Mutating a nanobody against a Limosilactobacillus glycosyltransferase

The target was a glycosyltransferase from Limosilactobacillus, or possibly one domain of it: MKNKSYPPFSVLMSVYKNEKAQYLDASLKSIENQSIIPNEIVLVEDGPLTKDLYRVIDTHKNRFSENFKIVALNKNQGLGNALRIGTKYVSTNWIARMDTDDIAAPNRFELQLREIKKSTIGSYRRPSR

The starting nanobody, numbered sequentially along its chain, was: QVQLVESGGGLVQAGGSLRLSCAASGSTSRILNMGWYRQAPGKERELVAAIIWRGDDTYYADSVKGRFTISRDNAKNTVYLQMNSLKPEDTAVYYCAANLVGNNNPYWGQGTQVTVSS

Modelled complex:
């Protein structure tokens, strides 16, 4: 099968202590099962987290290795500020924003990459066009 | 730098079974996931099943849950798709795909035809 080459992209997420570990785990698994996976994941720890959240983060960092970037903030700064800070650590030209409790359909990023030829903008809650 | 070779397709009657295989070779150490996709004439390619290489997590499309099983043999860098209770709607070219960490462009096999006759 001949396939088009898509530009590199990053997933940007922010998690804070009230997130449930199983939701974060399912969300990250849905990214790992995409038809087109991201080149990197940037996860902002918006203040200190629970032990269970750290355990989930460690599991998925081990899967993505150096392509999983953690940005740890000393205190909760709120979603907008956390994402703004996280954007500084993105190394690609395209960002897909994803909530830590969202489950991405298997082709979500592929569809978003098709839209990049039409100037797609990412969002916090769900990847946008 | 990964090559994927599918096998196991063919013609089968409805209710029958087929087992697809996909062997990966080359620079396989960075494989994150492998999976099976299918494309019927005039339709978009769809994910059928996927497996995470560094874990036991699997995914199935709703249309195949309970009938298809994905599995792997890491020693052979091979993924399998056991397809049971086949229906005419399952007729498609089935493609194996692999995603490697750090690369957002998957590697694809050449595809294998599965035809389910009523």
């Amino acid at each position: 099968m001949k396939n088009k080459s898509y530009p590199p992209f990053s997933v940007l997420m922010s998690v804070y202590k009230n997130e449930k570990a199983q939701y974060l785990d399912a969300s990250l698994k849905s990214i790992e099962n995409q038809s087109i996976i991201p080149n990197e994941i940037v996860l902002v720890e918006d203040g200190p987290l629970t032990k269970d959240l750290y355990r989930v983060i460690d599991t998925h960092k081990n899967r993505f290795s150096e392509n999983f970037k953690i940005v740890a903030l000393n205190k909760n700064q709120g979603l907008g500020n956390a994402l703004r800070i996280g954007t500084k650590y993105v190394s690609t030209n395209w960002i897909a924003r994803m909530d830590t409790d969202d489950i991405a359909a298997p082709n979500r990023f592929e569809l978003q990459l098709r839209e990049i030829k039409k100037s797609t903008i990412g969002s916090y809650r769900r990847p946008s066009r | 730098q990964v090559q994927l070779v599918e096998s196991g397709g063919g013609l089968v009657q409805a209710g029958g079974s087929l087992r697809l295989s996909c062997a990966a070779s080359g620079s396989t150490s960075r494989i994150l996931n492998m999976g099976w996709y299918r494309q019927a004439p005039g339709k978009e390619r769809e994910l059928v099943a996927a497996i995470i290489w560094r874990g036991d997590d699997t995914y199935y499309a709703d249309s195949v849950k309970g009938r298809f099983t994905i599995s792997r043999d890491n020693a052979k860098n091979t993924v399998y798709l056991q397809m049971n209770s086949l229906k005419p709607e399952d007729t498609a070219v089935y493609y194996c795909a692999a995603n490697l960490v750090g690369n957002n462009n998957p590697y694809w096999g050449q595809g294998t035809q599965v035809t389910v006759s009523s």

All structures and changes in binding described here were computed, not measured.

The first step, D57→N in CDR2, was predicted to be beneficial. The aspartate had formed salt bridges with the target's K29 and R63. Asparagine gave these up, but still rested against K29 and gained a hydrogen bond to the target's N33. An amide can both donate and accept hydrogen bonds, which may have suited this spot better than a charge. The variant became the current lead.

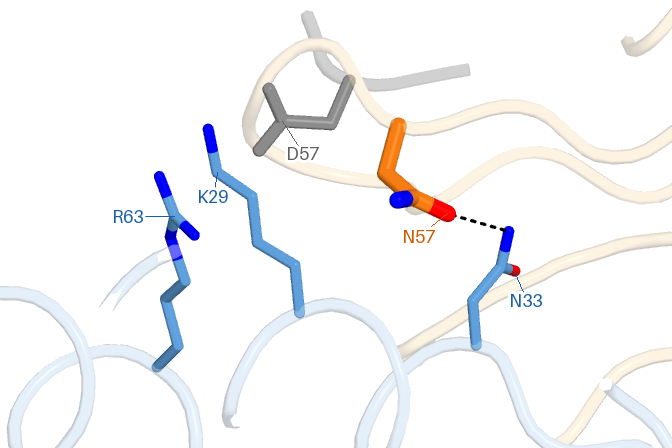
D57→N with target residues K29, N33 and R63; in the close-ups, the old side chain is gray, the new one orange and the target blue. Here and below, any dashes link polar atoms that lie close in one sampled model; a bond that most other predictions lack is treated as absent in the text.

V101→P in CDR3 scored far below the current lead. Valine had lain against the target's F64 and N67, whereas the proline variant could not be placed reliably on the target. Proline restricts the backbone and removes its amide hydrogen, which the loop may not have accommodated in this sequence. Valine was retained.

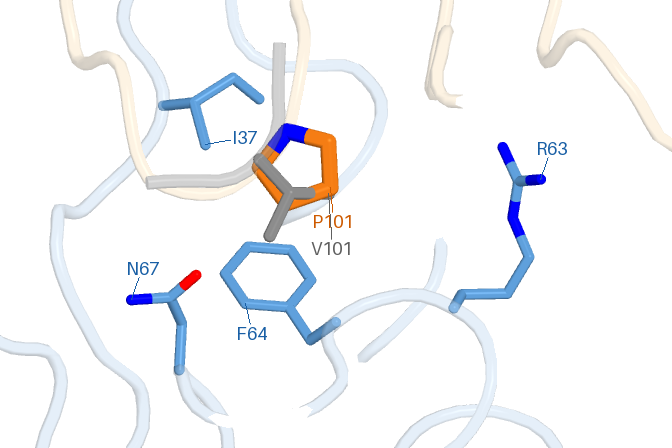
V101→P with target residues I37, R63, F64 and N67.

Also in CDR3, N105→D was computed to be strongly unfavorable and was dropped. The asparagine had made a hydrogen bond to the backbone of the target's Y6. With aspartate, the binding mode became uncertain. A carboxylate has much the same shape as the amide but cannot donate a hydrogen bond, a possible reason for the loss.

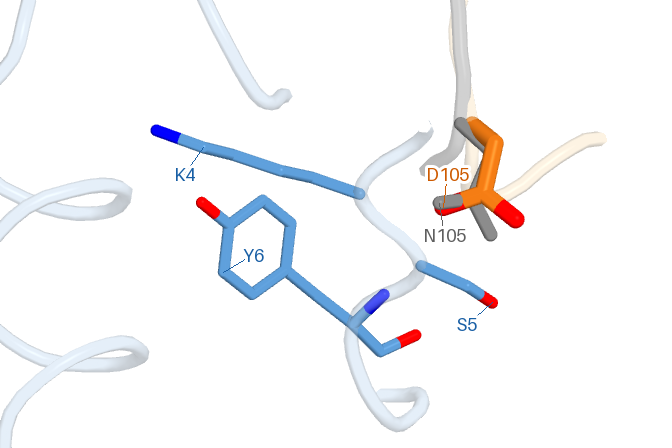
N105→D, laid onto the earlier design's pose, with target residues K4, S5 and Y6.

The next step combined L32→P/I51→A/V101→I and was predicted to be highly deleterious. In the current lead, L32 of CDR1 sat against the target's E32, I37 and F64, I51 only grazed the target's N33, and V101 met F64 and N67. The variant yielded no dependable model of the complex and was discarded. Losing the leucine's nonpolar contacts could have mattered, but the three effects could not be separated.

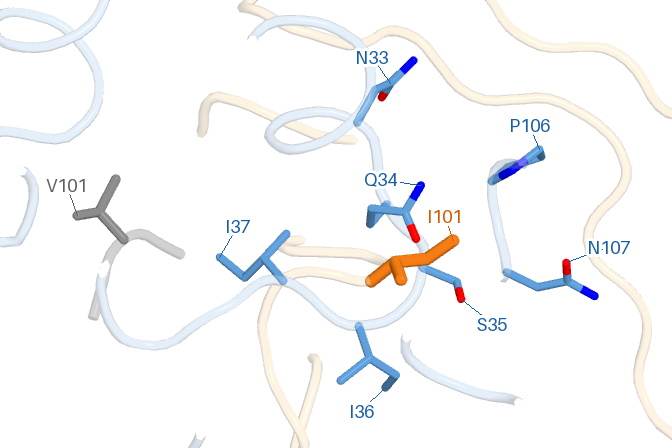
V101→I, from the variant laid onto the earlier design's pose, with target residues including N33, S35, I37 and P106.

L32→F/N33→R/N104→Q scored far above the current lead. Phenylalanine kept the leucine's contacts with the target's I37 and F64 and touched R63 in place of E32. Arginine preserved the hydrogen bonds to the target backbone at E32 and Q34, and also lay against I37, as its long aliphatic stem allows. Glutamine traded the asparagine's backbone hydrogen bonds at the target's Y6 and P7 for contact with P8. In the binder's framework, Y37 gained a hydrogen bond to the backbone of the target's S35, and L47 moved against that residue. The larger side chains may have seated the nanobody more snugly, though this step could not apportion the credit. All three were carried forward.

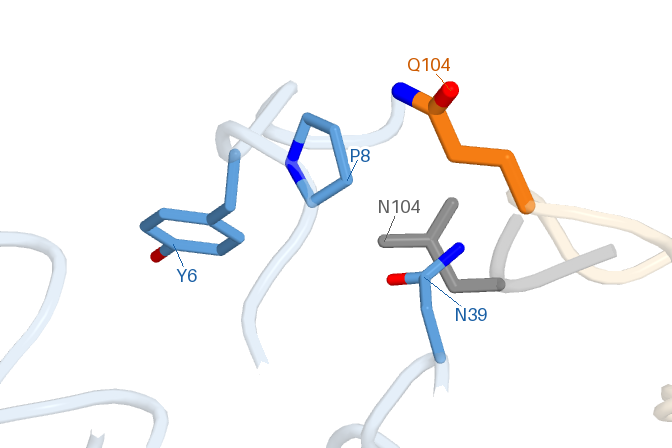
N104→Q, with the old binder laid onto the new pose, near target residues Y6, P8 and N39.

Tried again on this new background, V101→P was computed to be favorable. The valine had by now shifted toward the target's S65 and E66, and proline restored contact with F64. The backbone of the binder's G102 gained a hydrogen bond to the target's N39, Q104 reached the target's I36, and framework R45 bonded to the backbone of the target's K2, although F32 lost touch with I37. The contrast with the earlier attempt suggested that proline's rigidity helped only once the surrounding residues favored a compatible loop shape. This variant became the current lead.

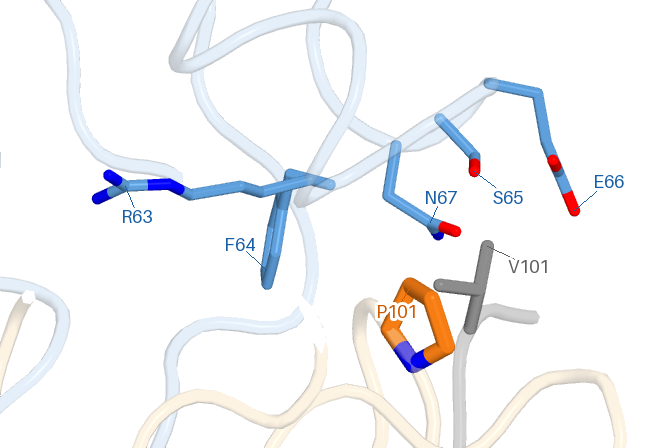
V101→P with target residues R63, F64, S65, E66 and N67.

R54→K in CDR2 was predicted to be neutral. Both side chains merely brushed the target's R63, so exchanging one long, positive residue for another changed little at the interface. The current lead kept its arginine.

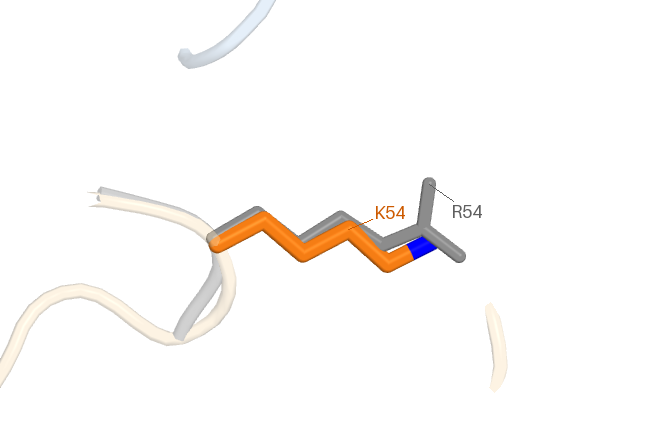
R54→K, with no target residue close enough to be drawn.

Y59→R, in the same loop, scored below the current lead and was set aside. Tyrosine had rested on the target's N33 and P106. Arginine kept these contacts, reached S35, and added hydrogen bonds to N107 and to the backbone of N33 and P106. However, the binder's framework lost the hydrogen bonds from Y37 to S35 and from R45 to K2, along with the salt bridge from E44 to the target's R114. The local gains seemed to come at the cost of the fit elsewhere.

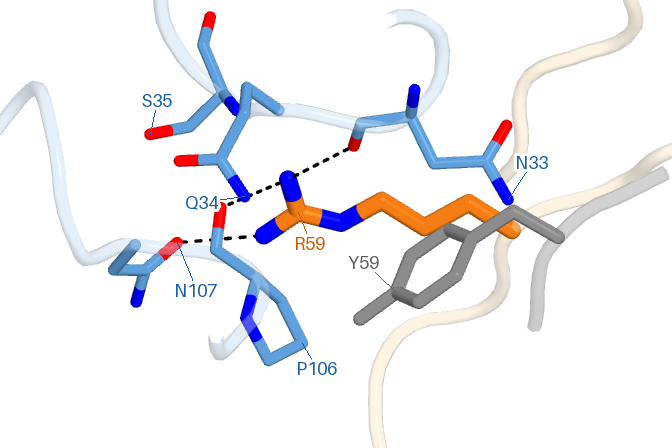
Y59→R with target residues N33, Q34, S35, P106 and N107.

For N57→S/P101→V/Q104→N, the predicted effect was severely deleterious. The binder's N57 had come to form hydrogen bonds with the target's E32, N33 and K29 backbone, while the shorter serine only skimmed R63. Valine met the target's E66 instead of F64. Asparagine at 104 kept the bond to the target's P7 backbone and contact with F9, but lacked the glutamine's hydrogen bond to N39 and its contact with I36. Each mutation thus removed something, and none could be blamed alone. None was kept.

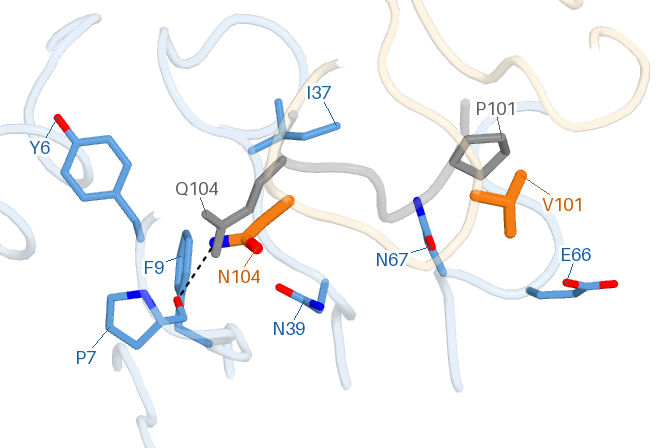
Q104→N and P101→V with target residues including P7, F9, N39 and E66.

P101→Y was computed to be very unfavorable. Where proline had touched only the target's F64, tyrosine spread across R63, F64 and S65 and bonded to the backbone of R63. Yet the binder's G102 and Q104 both lost their hydrogen bonds to the target's N39. The bulky ring, or the loss of proline's constraint, probably disturbed the neighboring part of CDR3. Proline stayed.

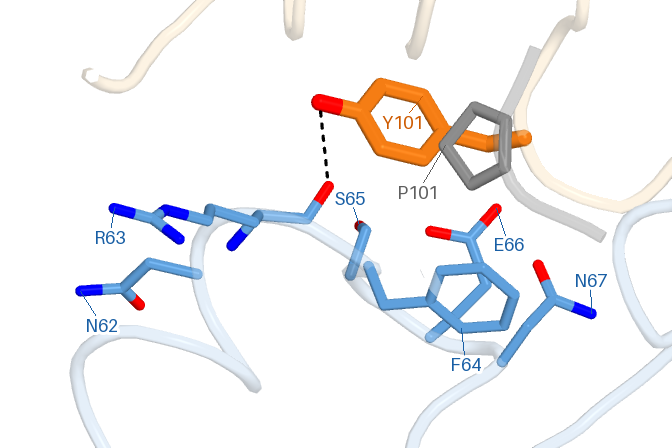
P101→Y with target residues including R63, F64 and S65.

The combination F32→G/T58→G/Y59→N scored well below the current lead, by a large margin, and was rejected. It removed the binder's aromatic ring against the target's E32, R63 and F64, as well as the ring against N33 and P106. T58 had made only marginal contact with the target's N33. No trustworthy placement emerged for the variant. Lost packing and the flexibility of two new glycines were both plausible causes.

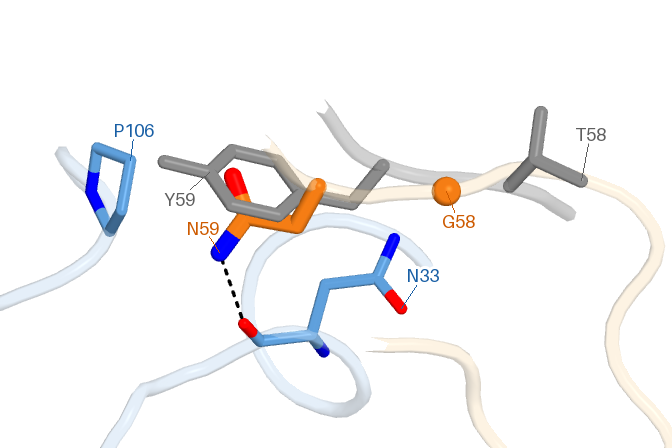
Y59→N and T58→G with target residues N33 and P106.

Y59→L was predicted to be deleterious. Leucine touched the target's N33 and P106 just as tyrosine had, but the framework residues Y37, E44 and R45 lost the same polar contacts as with arginine at 59. Since a charged and a nonpolar replacement had similar consequences, the flat aromatic ring may have helped set the nanobody's angle on the target. Tyrosine was retained.

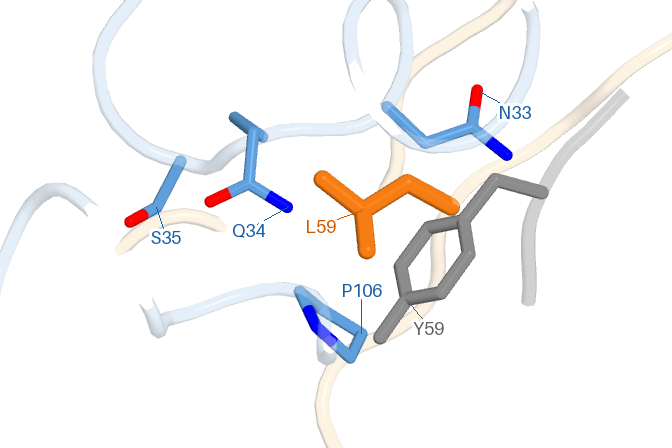
Y59→L with target residues N33, Q34, S35 and P106.

The reversion N57→D was computed to be unfavorable. Aspartate recovered its salt bridges with the target's K29 and R63, but forfeited the hydrogen bonds to E32, N33 and the K29 backbone. The binder's neighboring D56 also lost its salt bridge with K29. Adjacent carboxylates may have competed for the same partner, and a negative charge would sit poorly near the target's E32. In agreement with the first step, asparagine was kept.

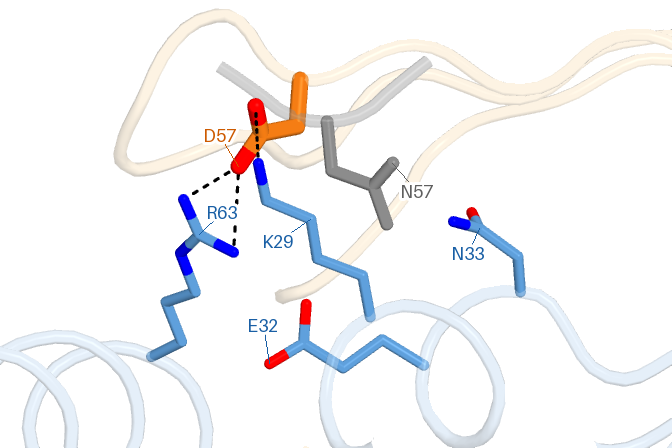
N57→D with target residues K29, E32, N33 and R63.

Another reversion, R33→N, scored far below the current lead. Asparagine still bonded to the target backbone at E32, but lacked the arginine's bond to Q34 and its contact with I37. The binder's Y37 and L47 also lost their contacts with the target's S35. Those framework contacts had appeared when arginine was introduced, so this single mutation supported a real share for R33 in the earlier predicted gain. It remained in place.

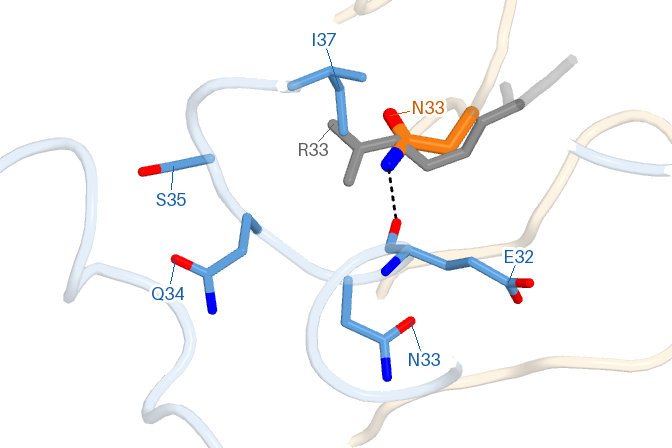
R33→N with target residues E32, N33, Q34, S35 and I37.

D56→G in CDR2 was predicted to be deleterious and was not adopted. The aspartate had paired with the target's K29 and R63, while glycine made no lasting contact. The binder's N57 lost its hydrogen bonds as well. D56 therefore appeared both to supply the charge that this basic patch favored and to hold its neighbor in position.

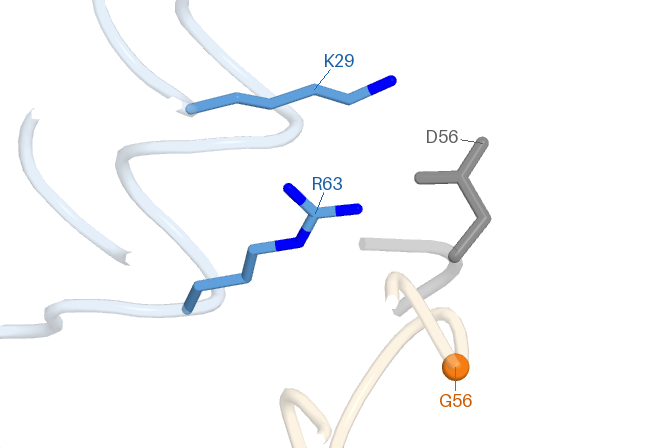
D56→G with target residues K29 and R63.

G102→L in CDR3 was computed to be unfavorable. Leucine reached the target's P38, I41, F64, N67 and F68, a largely nonpolar set that might have seemed a good match. However, the glycine's backbone hydrogen bond to the target's N39 disappeared, and the binder's N99 lost contact with I37. Making room for a side chain probably displaced the loop, so glycine was kept.

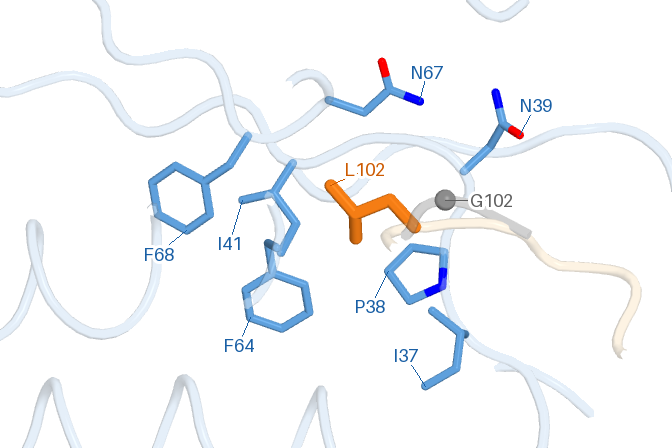
G102→L with target residues including P38, N39, I41, F64 and F68.

The best design overall carried L32→F/N33→R/D57→N/V101→P/N104→Q. It scored far above the starting nanobody, and its interface was modelled with confidence. Its sequence was: QVQLVESGGGLVQAGGSLRLSCAASGSTSRIFRMGWYRQAPGKERELVAAIIWRGDNTYYADSVKGRFTISRDNAKNTVYLQMNSLKPEDTAVYYCAANLPGNQNPYWGQGTQVTVSS

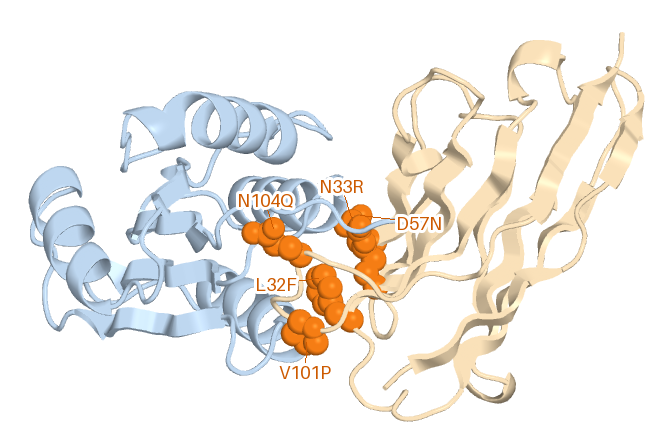
The final complex, with the target in pale blue, the binder in pale orange and the side chains that differ from the start as orange spheres.

Against this target, the predictions favored arginine at binder position 33, bonding to the target backbone at E32 and Q34 and lying along I37. In CDR2, they favored an acid at 56 for the target's K29 and R63, a neutral amide at 57 for K29, E32 and N33, and tyrosine at 59 against N33 and P106. Position 54 accepted arginine or lysine. In CDR3, they favored proline at 101 against the target's F64, though only after the mutations at 32, 33 and 104, followed by glycine at 102 with its backbone bonded to N39. Phenylalanine at 32 and glutamine at 104 belonged to the best combination but were never tested alone.

The predictions disfavored an acid at 57 or 105, bulky residues at 101 or 102, and replacement of the ring at 59. Added local contacts repeatedly scored below the current lead when they came with the loss of hydrogen bonds from CDR3 to the target's N39, or of the polar contacts made by the binder's framework residues Y37, E44 and R45.